Antibody Fv design against Cas8b1/Cst1

This site on the type I-B CRISPR-associated protein Cas8b1/Cst1, from a Gammaproteobacteria bacterium, posed a problem of mixed charge. Carboxylates lay beside arginines and small nonpolar patches, so a side chain that complemented one residue could repel its neighbour. All structures and outcomes described here were computed, not measured.

Target sequence, possibly one domain of the protein: MKEKYEGSCHCGKVRFEAELDPADALVCDCSICTKKGVVIGRLDEEDFTLLTPLEELTLYQFNKRIAKHYFCPVCGIHTFNRPRSAPERWVVNLRCLAGIDLAAIEPQQIHGSQLD

Starting Fv: VH: QVQLQQSDAELVKPGASVKISCKASGYTSTNNLAHWAKQKPEQGLEWIGYILFTDGFTKYNEKFKGKATLTADKSSSTAYMQLNSLTSEDSAVYFCKRNSNDHWGQGTTLTVSS VL: DIQMTQSPASLSVSVGETVTITCRASENIIRDLAWYQQKQGKSPQLLVYAASRLADGVPSRFSGSGSGTQYSLKINSLQSEDFGSYYCQHTYISSRTFGGGTRLEIK

Backbone model:
């Protein structure tokens, strides 16, 4: 069921809200997602509300610089990103969401490594 | 609910250009994206492309590269599509959809006639 | 780009019958699929998003299903207002292509 969740980094500096269904979770085998250890929630623009000014986050980009990966500048936690395949959408780190039972989630695997 | 208003129907000659608008008004707090689609009479829908208002990023269906140019004005919450070098094949209804809406706009009918 | 193959292209049915329309994606779209209804002379109206979730106000006789590359729209106990055209569209990547459409006509 699609529900609203509060999200944050570890130190609390980055705060956001995400409306999603955890049953739709993904994991990606590409190098950046593997190193993040991220469980991905996909959002459209209307499902994501950022409470911390975006310019206060650390931005990381590489290669063609289409994807935009955002990290807390204080604690270093990856919180969300603009994905390469759909830069108009958001991806959130489900590990950052309050009240989500990650042990109950069976994420679907996607194979971003086949494009690297 | 967001209200979508597309510009009025156009009758133009071959070789001309036209600019169609799509304005969103009312509740628009997350309305940063516009998609466009084409539908010829008695035919299906074709996705043309989209524009993201925040930075002007666009993506086009390959069939419409060179034909369509998408722009946006964030302050007026208006998306625009310019169609160039018009031919009779461009005669169609053009729909816009904003990300805050369940439905497409009312459509703008373009007639290209010699 | 992801190609969407929709079938049938047209279908003649009677009120009260059950209809199934299918949509096949050329690659896995992970349930990022929408269904639209379009009445003649009108704009497309959202019926289903995320493969199986009904848009607000859509009657429960409509249902969406599927995963991977295969998706279906089912209309149980067809009503006279259900005649028109139906389109699938993937919402997985930025290039949000449509299926070819299905015209649903009165028999």
């Amino acid at each position: 069921m699609k529900e609203k969740y509060e999200g944050s980094c570890h130190c609390g500096k980055v705060r956001f809200e995400a409306e999603l269904d955890p049953a739709d979770a993904l994991v990606c085998d590409c190098s950046i997602c593997t190193k993040k250890g991220v469980v991905i929630g996909r959002l459209d623009e209307e499902d994501f509300t950022l409470l911390t000014p975006l310019e206060e986050l650390t931005l990381y980009q590489f290669n063609k610089r289409i994807a935009k990966h955002y990290f807390c500048p204080v604690c270093g936690i990856h919180t969300f990103n603009r994905p390469r395949s759909a830069p108009e959408r958001w991806v959130v780190n489900l590990r950052c969401l309050a009240g989500i039972d990650l042990a109950a989630i069976e994420p679907q695997q996607i194979h971003g490594s086949q494009l690297d | 609910q967001v209200q979508l208003q597309q510009s009025d129907a156009e009758l133009v000659k071959p070789g001309a250009s036209v600019k169609i608008s799509c304005k969103a008004s009312g509740y628009t707090s997350t309305n940063n994206l516009a998609h466009w689609a084409k539908q010829k009479p008695e035919q299906g829908l074709e996705w043309i492309g989209y524009i993201l208002f925040t930075d002007g990023f666009t993506k086009y269906n390959e069939k419409f590269k060179g034909k369509a140019t998408l722009t946006a004005d964030k302050s007026s919450s208006t998306a625009y599509m310019q169609l160039n070098s018009l031919t009779s094949e461009d005669s169609a209804v053009y729909f816009c959809k904003r990300n805050s809406n369940d439905h497409w706009g009312q459509g703008t009918t373009l007639t290209v006639s010699s | 780009d992801i190609q969407m193959t929709q079938s049938p292209a047209s279908l003649s049915v009677s009120v009260g019958e059950t209809v199934t329309i299918t949509c096949r994606a050329s690659e896995n779209i992970i349930r990022d699929l929408a269904w639209y209804q379009q009445k003649q002379g009108k704009s497309p109206q959202l019926l289903v998003y995320a493969a199986s979730r009904l848009a607000d106000g859509v009657p429960s006789r409509f249902s969406g299903s599927g995963s991977g590359t295969q998706y279906s729209l089912k209309i149980n106990s067809l009503q006279s207002e259900d005649f028109g055209s139906y389109y699938c569209q993937h919402t997985y990547i930025s290039s949000r292509t449509f299926g070819g459409g299905t015209r649903l006509e009165i028999k």

Numbering is sequential along each chain. Heavy-chain and light-chain residues belong to the binder, and each candidate was made from the best design so far, the incumbent.

1. Light-chain Arg31→Tyr replaced a CDR-L1 residue that formed a salt bridge with target Asp24. The candidate was a far weaker predicted hit than the incumbent. It could not be placed reliably on the target, probably because neutral tyrosine could not replace the charge pair.

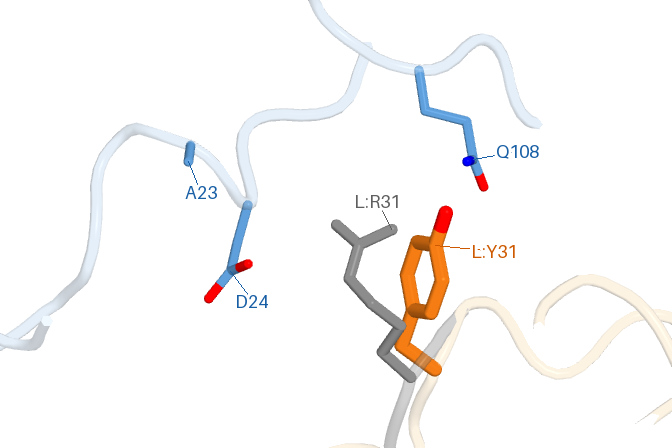
Light-chain Arg31→Tyr near target Asp24 and Gln108, with the old side chain gray, the new one orange and target residues blue. Here and below, any dashes link polar atoms that lie close in one sampled model; only those that persist from model to model count as bonds in the text.

2. Heavy-chain Phe57→Met / light-chain Asp32→Asn changed a CDR-H2 ring resting on target Pro87 and a CDR-L1 carboxylate bridging target Arg42 and Arg89. Under these substitutions, predicted affinity moved sharply downward. No dependable binding geometry emerged. Neutralizing the aspartate was a likely cause, though its effect was not isolated.

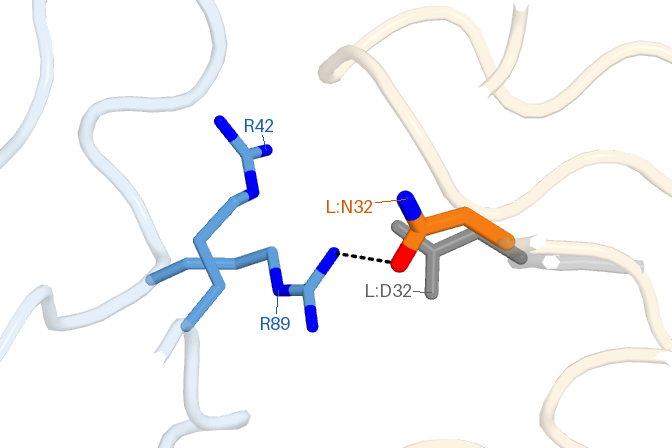
Light-chain Asp32→Asn beside target Arg42 and Arg89.

3. Heavy-chain Tyr50→His / light-chain Asp32→Leu / light-chain Arg96→Leu altered the same aspartate, a CDR-H2 tyrosine hydrogen-bonded to target Glu88, and a CDR-L3 arginine paired with target Asp44 and Glu88. Modeling suggested that the binder lost much of its affinity. Its position became uncertain, plausibly because leucines could sustain neither set of salt bridges.

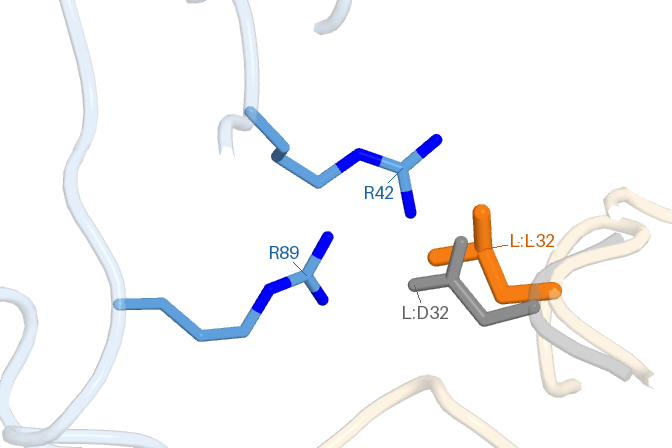
Light-chain Asp32→Leu, overlaid on the earlier pose, with target Arg42 and Arg89.

4. Heavy-chain Phe57→Tyr added a hydroxyl to the ring lying against target Pro87. Once it was in place, the binder was predicted to bind about as before, and the incumbent stayed. Tyrosine leaned on target Ile66 instead, apparently trading one nonpolar contact for another.

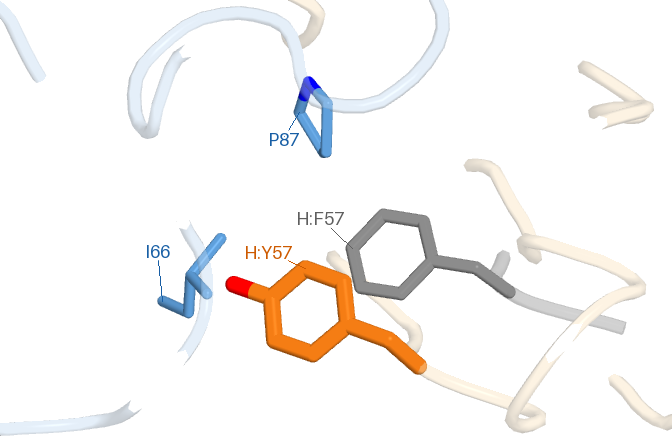
Heavy-chain Phe57→Tyr with target Ile66 and Pro87.

5. Heavy-chain Asn32→Lys / light-chain Ile30→Tyr changed a CDR-H1 hydrogen-bond partner of target Glu45 and a CDR-L1 residue nestled against target Leu26 and Arg42. With both, the modelled grip was about the same, and neither was kept. Lysine lay against target Glu45, while tyrosine touched target Leu26, Gln108 and Ile110 and retained the backbone hydrogen bond to Arg42. Losses elsewhere, including the salt bridge from light-chain Arg96 to target Asp44, may have offset the added packing.

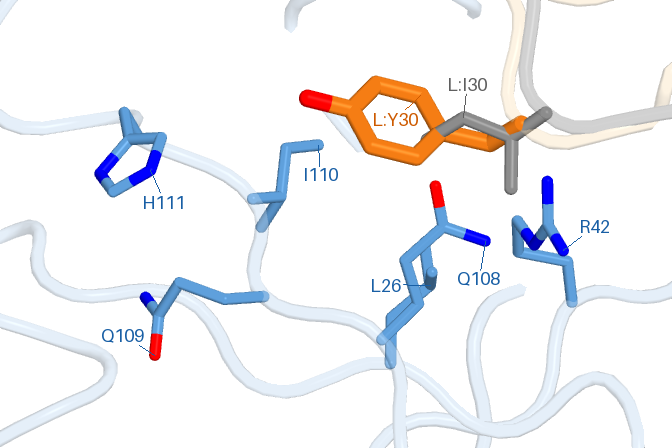
Light-chain Ile30→Tyr among target Leu26, Arg42, Gln108 and Ile110.

6. Heavy-chain Asn99→Asp / light-chain Asp32→Gly / light-chain Ile93→Phe replaced residues that, respectively, grazed target Glu46, bridged target Arg42 and Arg89, and rested on target Ser85. The combination was computed to be strongly unfavorable. No clear docking arrangement remained. The missing light-chain carboplate was a plausible cause, though the other substitutions could have contributed.

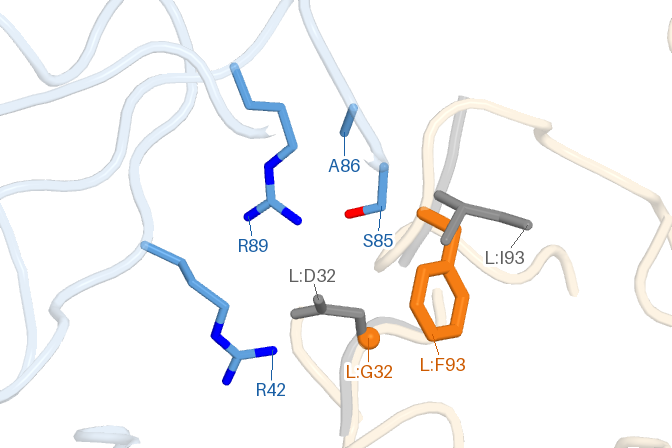
Light-chain Ile93→Phe / Asp32→Gly, overlaid on the earlier pose, with target Arg42, Ser85 and Arg89.

7. Light-chain Asp32→Phe changed only the partner of target Arg42 and Arg89. This candidate was a far weaker predicted hit than the incumbent and had no trustworthy placement. Ring bulk may have hurt, but loss of negative charge better explained why candidates carrying asparagine, leucine and glycine here fared similarly.

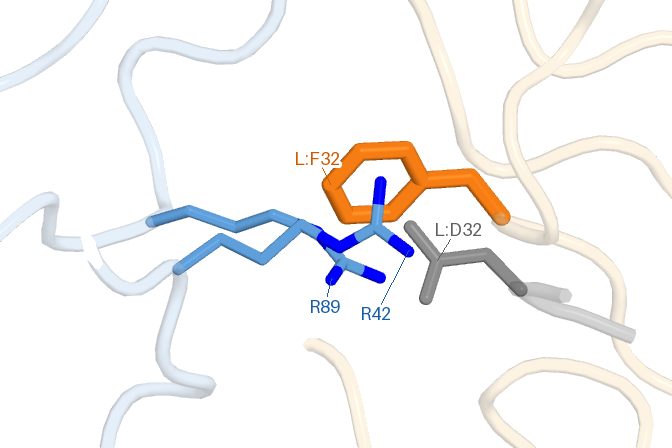
Light-chain Asp32→Phe beside target Arg42 and Arg89.

8. Light-chain Tyr92→Val / Ser94→Arg altered CDR-L3. The tyrosine had only brushed the target, whereas the serine hydrogen-bonded to target Glu88 and the Ser85 backbone. Under this pair, expected affinity fell steeply, leaving the complex poorly defined. Arginine may have been too large for so close an approach, or the tyrosine may have supported the loop.

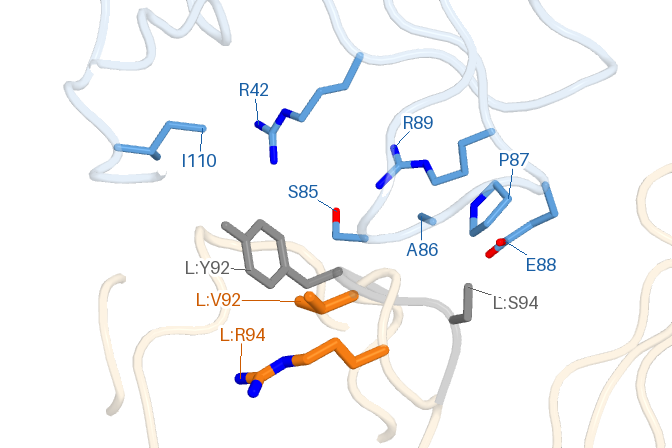
Light-chain Tyr92→Val / Ser94→Arg, overlaid on the earlier pose, with target Arg42, Ser85, Glu88 and Arg89.

9. Light-chain Ile30→Asn put an amide where isoleucine had packed against target Leu26 and Arg42. Modeling suggested a large loss of affinity, with no settled binding mode. Since tyrosine had been tolerated in candidate 5, this position probably needed nonpolar surface more than one particular shape.

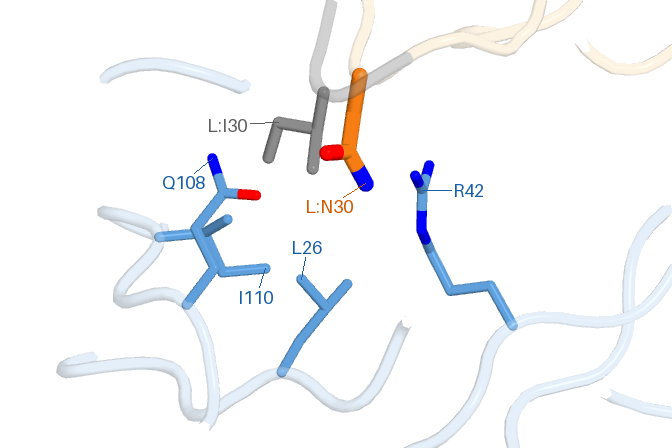
Light-chain Ile30→Asn with target Leu26, Arg42 and Ile110.

10. Light-chain Ile93→Thr / Arg96→Lys changed the residue resting on target Ser85 and the arginine that bridged target Asp44 and Glu88 close to Arg89. Once both were introduced, the binder was predicted to bind more tightly, and it became the incumbent. Threonine touched the target only lightly. Lysine kept the bridge to target Glu88 without crowding Arg89, and light-chain Arg31 gained a hydrogen bond to target Gln108. Reduced repulsion or a more polar loop could have helped, but the two were not separated.

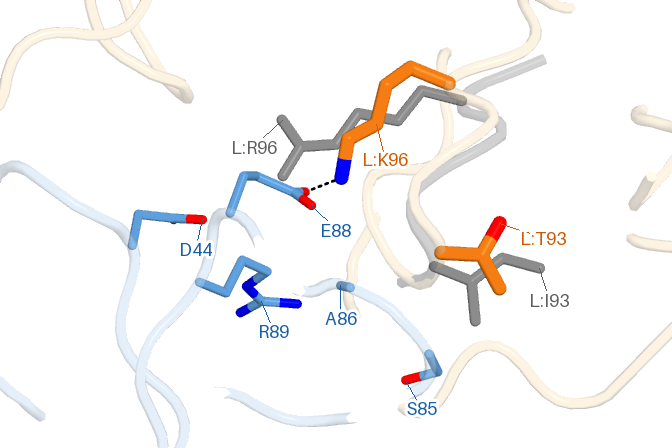
Light-chain Ile93→Thr / Arg96→Lys with target Asp44, Ser85, Glu88 and Arg89.

11. Heavy-chain Ser100→His / light-chain Arg31→Ser replaced a CDR-H3 residue contacting target Asp44 and Glu46, and the arginine engaging target Asp24 and Gln108. With these, the modelled grip was worse. Histidine preserved the old contacts, but the new serine had no lasting partner, and light-chain Ile30 came away from target Leu26. As in candidate 1, the lost salt bridge was a likely cause.

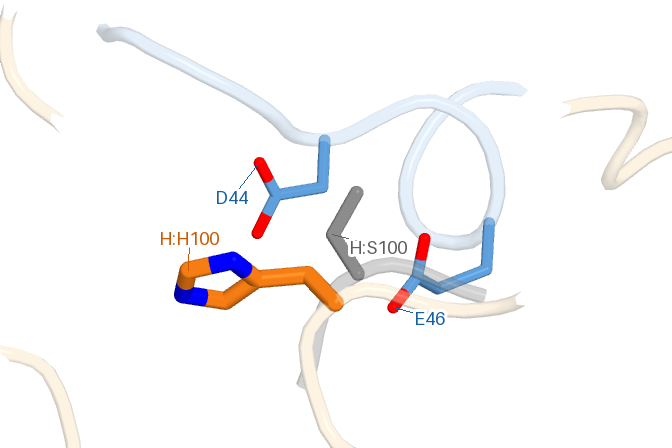
Heavy-chain Ser100→His beside target Asp44 and Glu46.

12. Heavy-chain Asn101→Arg changed a CDR-H3 residue hydrogen-bonded to target Asp44 and, through its backbone, Glu46. The substitution was computed to be favorable and was carried forward. Arginine kept the backbone bond, lay along target Glu46 and formed a salt bridge with Asp47, while heavy-chain Ser100 gained hydrogen bonds to target Asp44 and Glu46. A long cation seemed to suit this acidic patch despite nearby target Lys2.

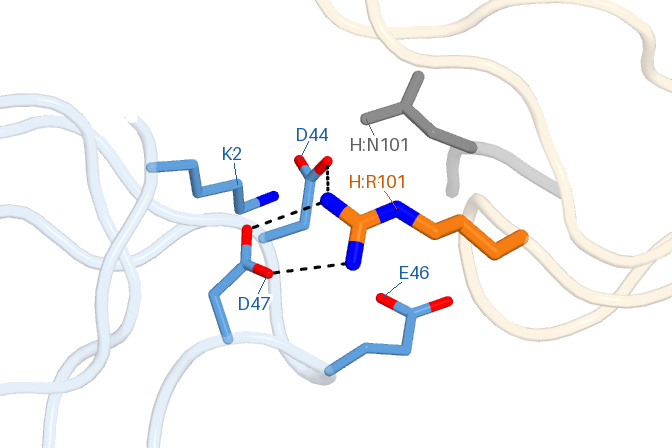
Heavy-chain Asn101→Arg with target Lys2, Asp44, Glu46 and Asp47.

13. Heavy-chain Tyr50→Asn / Ser100→Asp replaced side chains hydrogen-bonded to target Glu88 and to target Asp44 and Glu46, respectively. The candidate was a predicted hit comparable to the incumbent and was not retained. Asparagine scarcely reached target Glu88, and aspartate sat among like charges. Light-chain Ser94 regained a hydrogen bond to target Glu88, but the contacts did not fully explain the tolerance.

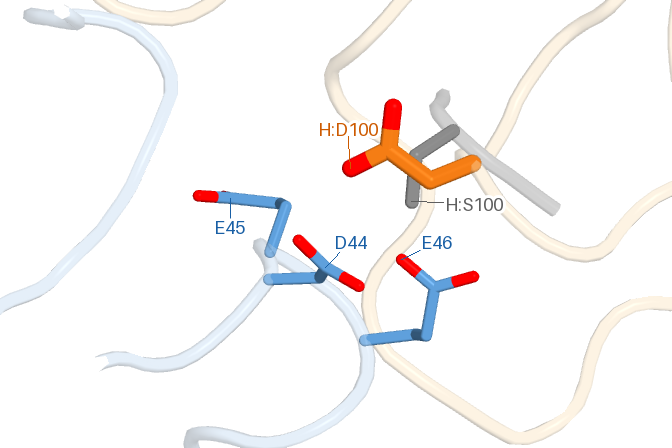
Heavy-chain Ser100→Asp beside target Asp44, Glu45 and Glu46.

14. Light-chain Ile30→Val / Arg53→Asn / Lys96→Arg involved all three light-chain CDRs. Isoleucine had touched target Leu26, Arg42 and Ile110, arginine had bridged target Asp21 while lying against Lys2, and lysine had paired with target Glu88. Under these substitutions, predicted affinity moved upward, giving a new incumbent. Valine still met target Leu26 and Arg42, and the restored arginine bridged target Glu88. Asparagine made little contact, while light-chain Tyr49 gained a hydrogen bond to target Lys2. Removing a positive charge beside that lysine may have helped, although no substitution could be credited alone.

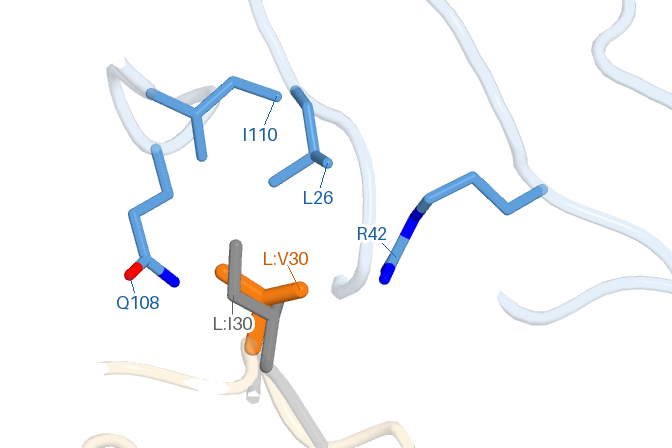
Light-chain Ile30→Val with target Leu26, Arg42 and Ile110.

15. Heavy-chain Arg101→His / light-chain Asp32→Asn / light-chain Tyr49→Leu changed the arginine now bridging target Asp44, Glu46 and Asp47, the partner of target Arg42 and Arg89, and a framework residue bonded to target Lys2. Modeling suggested that the binder lost affinity heavily. No credible arrangement was found, probably because charge pairing was weakened on both chains.

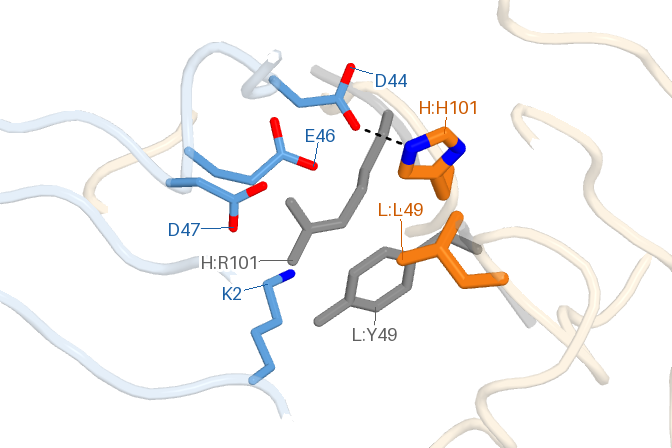
Heavy-chain Arg101→His / light-chain Tyr49→Leu with target Lys2, Asp44, Glu46 and Asp47.

16. Heavy-chain Tyr50→Leu / heavy-chain Leu52→Trp / light-chain Thr91→Ala altered two CDR-H2 residues against target Pro87 and a CDR-L3 residue whose backbone bonded to target Arg89. Once they were made, the binder was predicted to bind far more loosely. Alanine kept the backbone bond and tryptophan reached target Arg82, Pro87 and Glu88, but the new leucine only skimmed Glu88. Contacts elsewhere with target Ile66, Lys2 and Ser85 were lost, suggesting that the reshaped loops shifted the fit.

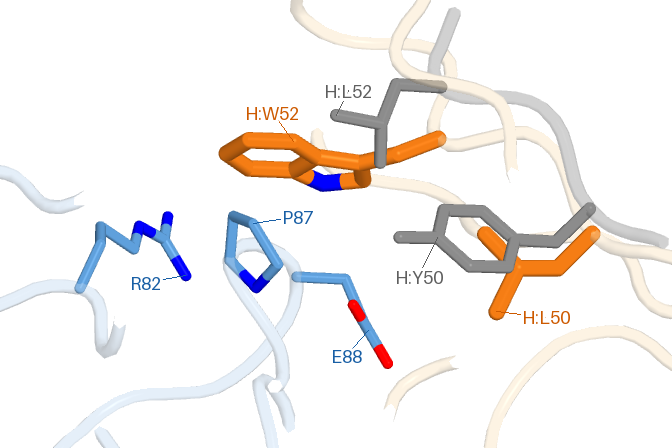
Heavy-chain Tyr50→Leu / Leu52→Trp near target Arg82, Pro87 and Glu88, with the old binder overlaid on the new pose.

17. Heavy-chain Phe57→Tyr / heavy-chain Ser100→Asn / light-chain Thr93→Ile replaced residues contacting target Ile66, Glu46 and Ser85, respectively. With these, the binder was expected to grip worse. Tyrosine stayed on target Ile66, asparagine hydrogen-bonded to target Asp44 instead of Glu46, and isoleucine moved to target Leu115. Tyrosine had been neutral in candidate 4, making the other two likelier causes, though the contacts offered no clear explanation.

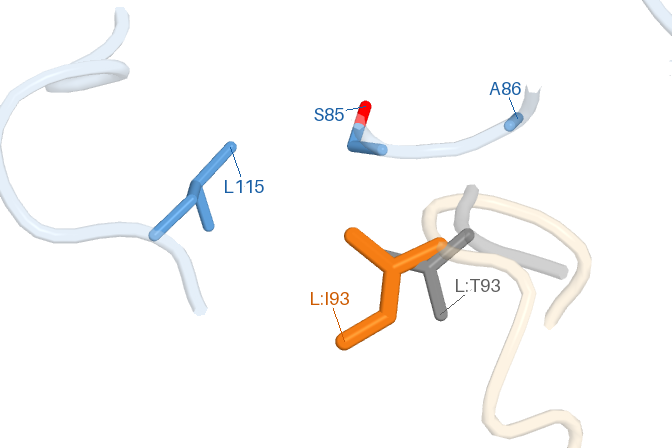
Light-chain Thr93→Ile with target Ser85, Ala86 and Leu115.

Candidate 14 was the best design overall, predicted to be far better than the start. It carried heavy-chain Asn101→Arg and light-chain Ile30→Val / Arg53→Asn / Ile93→Thr, with light-chain position 96 back at arginine.

Final Fv: VH: QVQLQQSDAELVKPGASVKISCKASGYTSTNNLAHWAKQKPEQGLEWIGYILFTDGFTKYNEKFKGKATLTADKSSSTAYMQLNSLTSEDSAVYFCKRNSRDHWGQGTTLTVSS VL: DIQMTQSPASLSVSVGETVTITCRASENIVRDLAWYQQKQGKSPQLLVYAASNLADGVPSRFSGSGSGTQYSLKINSLQSEDFGSYYCQHTYTSSRTFGGGTRLEIK

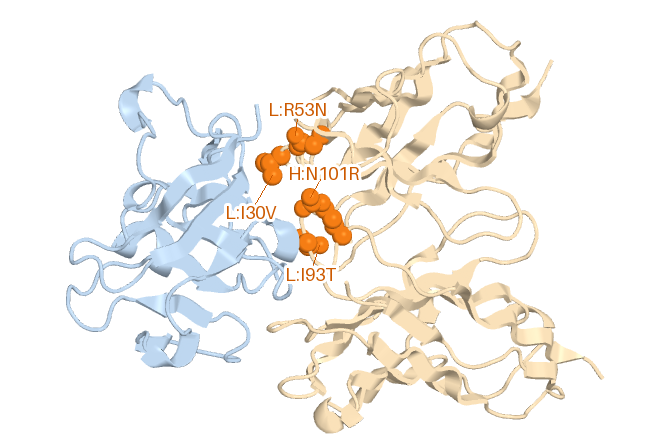
The whole final complex, with the target pale blue, the binder pale orange and side chains that differ from the start as orange spheres.

The predictions favored matching charge patch by patch: light-chain Asp32 against target Arg42 and Arg89, light-chain Arg31 against target Asp24, heavy-chain Arg101 against target Asp44, Glu46 and Asp47, and either arginine or lysine at light-chain 96 against target Glu88. They also favored nonpolar surface at light-chain 30 against target Leu26 and, less certainly, small hydroxyl-bearing residues at light-chain 93 and 94 beside target Ser85. Heavy-chain 57 accepted phenylalanine or tyrosine. The clearest things to avoid were removing the charge at light-chain 31 or 32 and placing a small polar amide at light-chain 30. Extra bulk at light-chain 94 or heavy-chain 52 also looked risky, though each was tested only alongside other substitutions.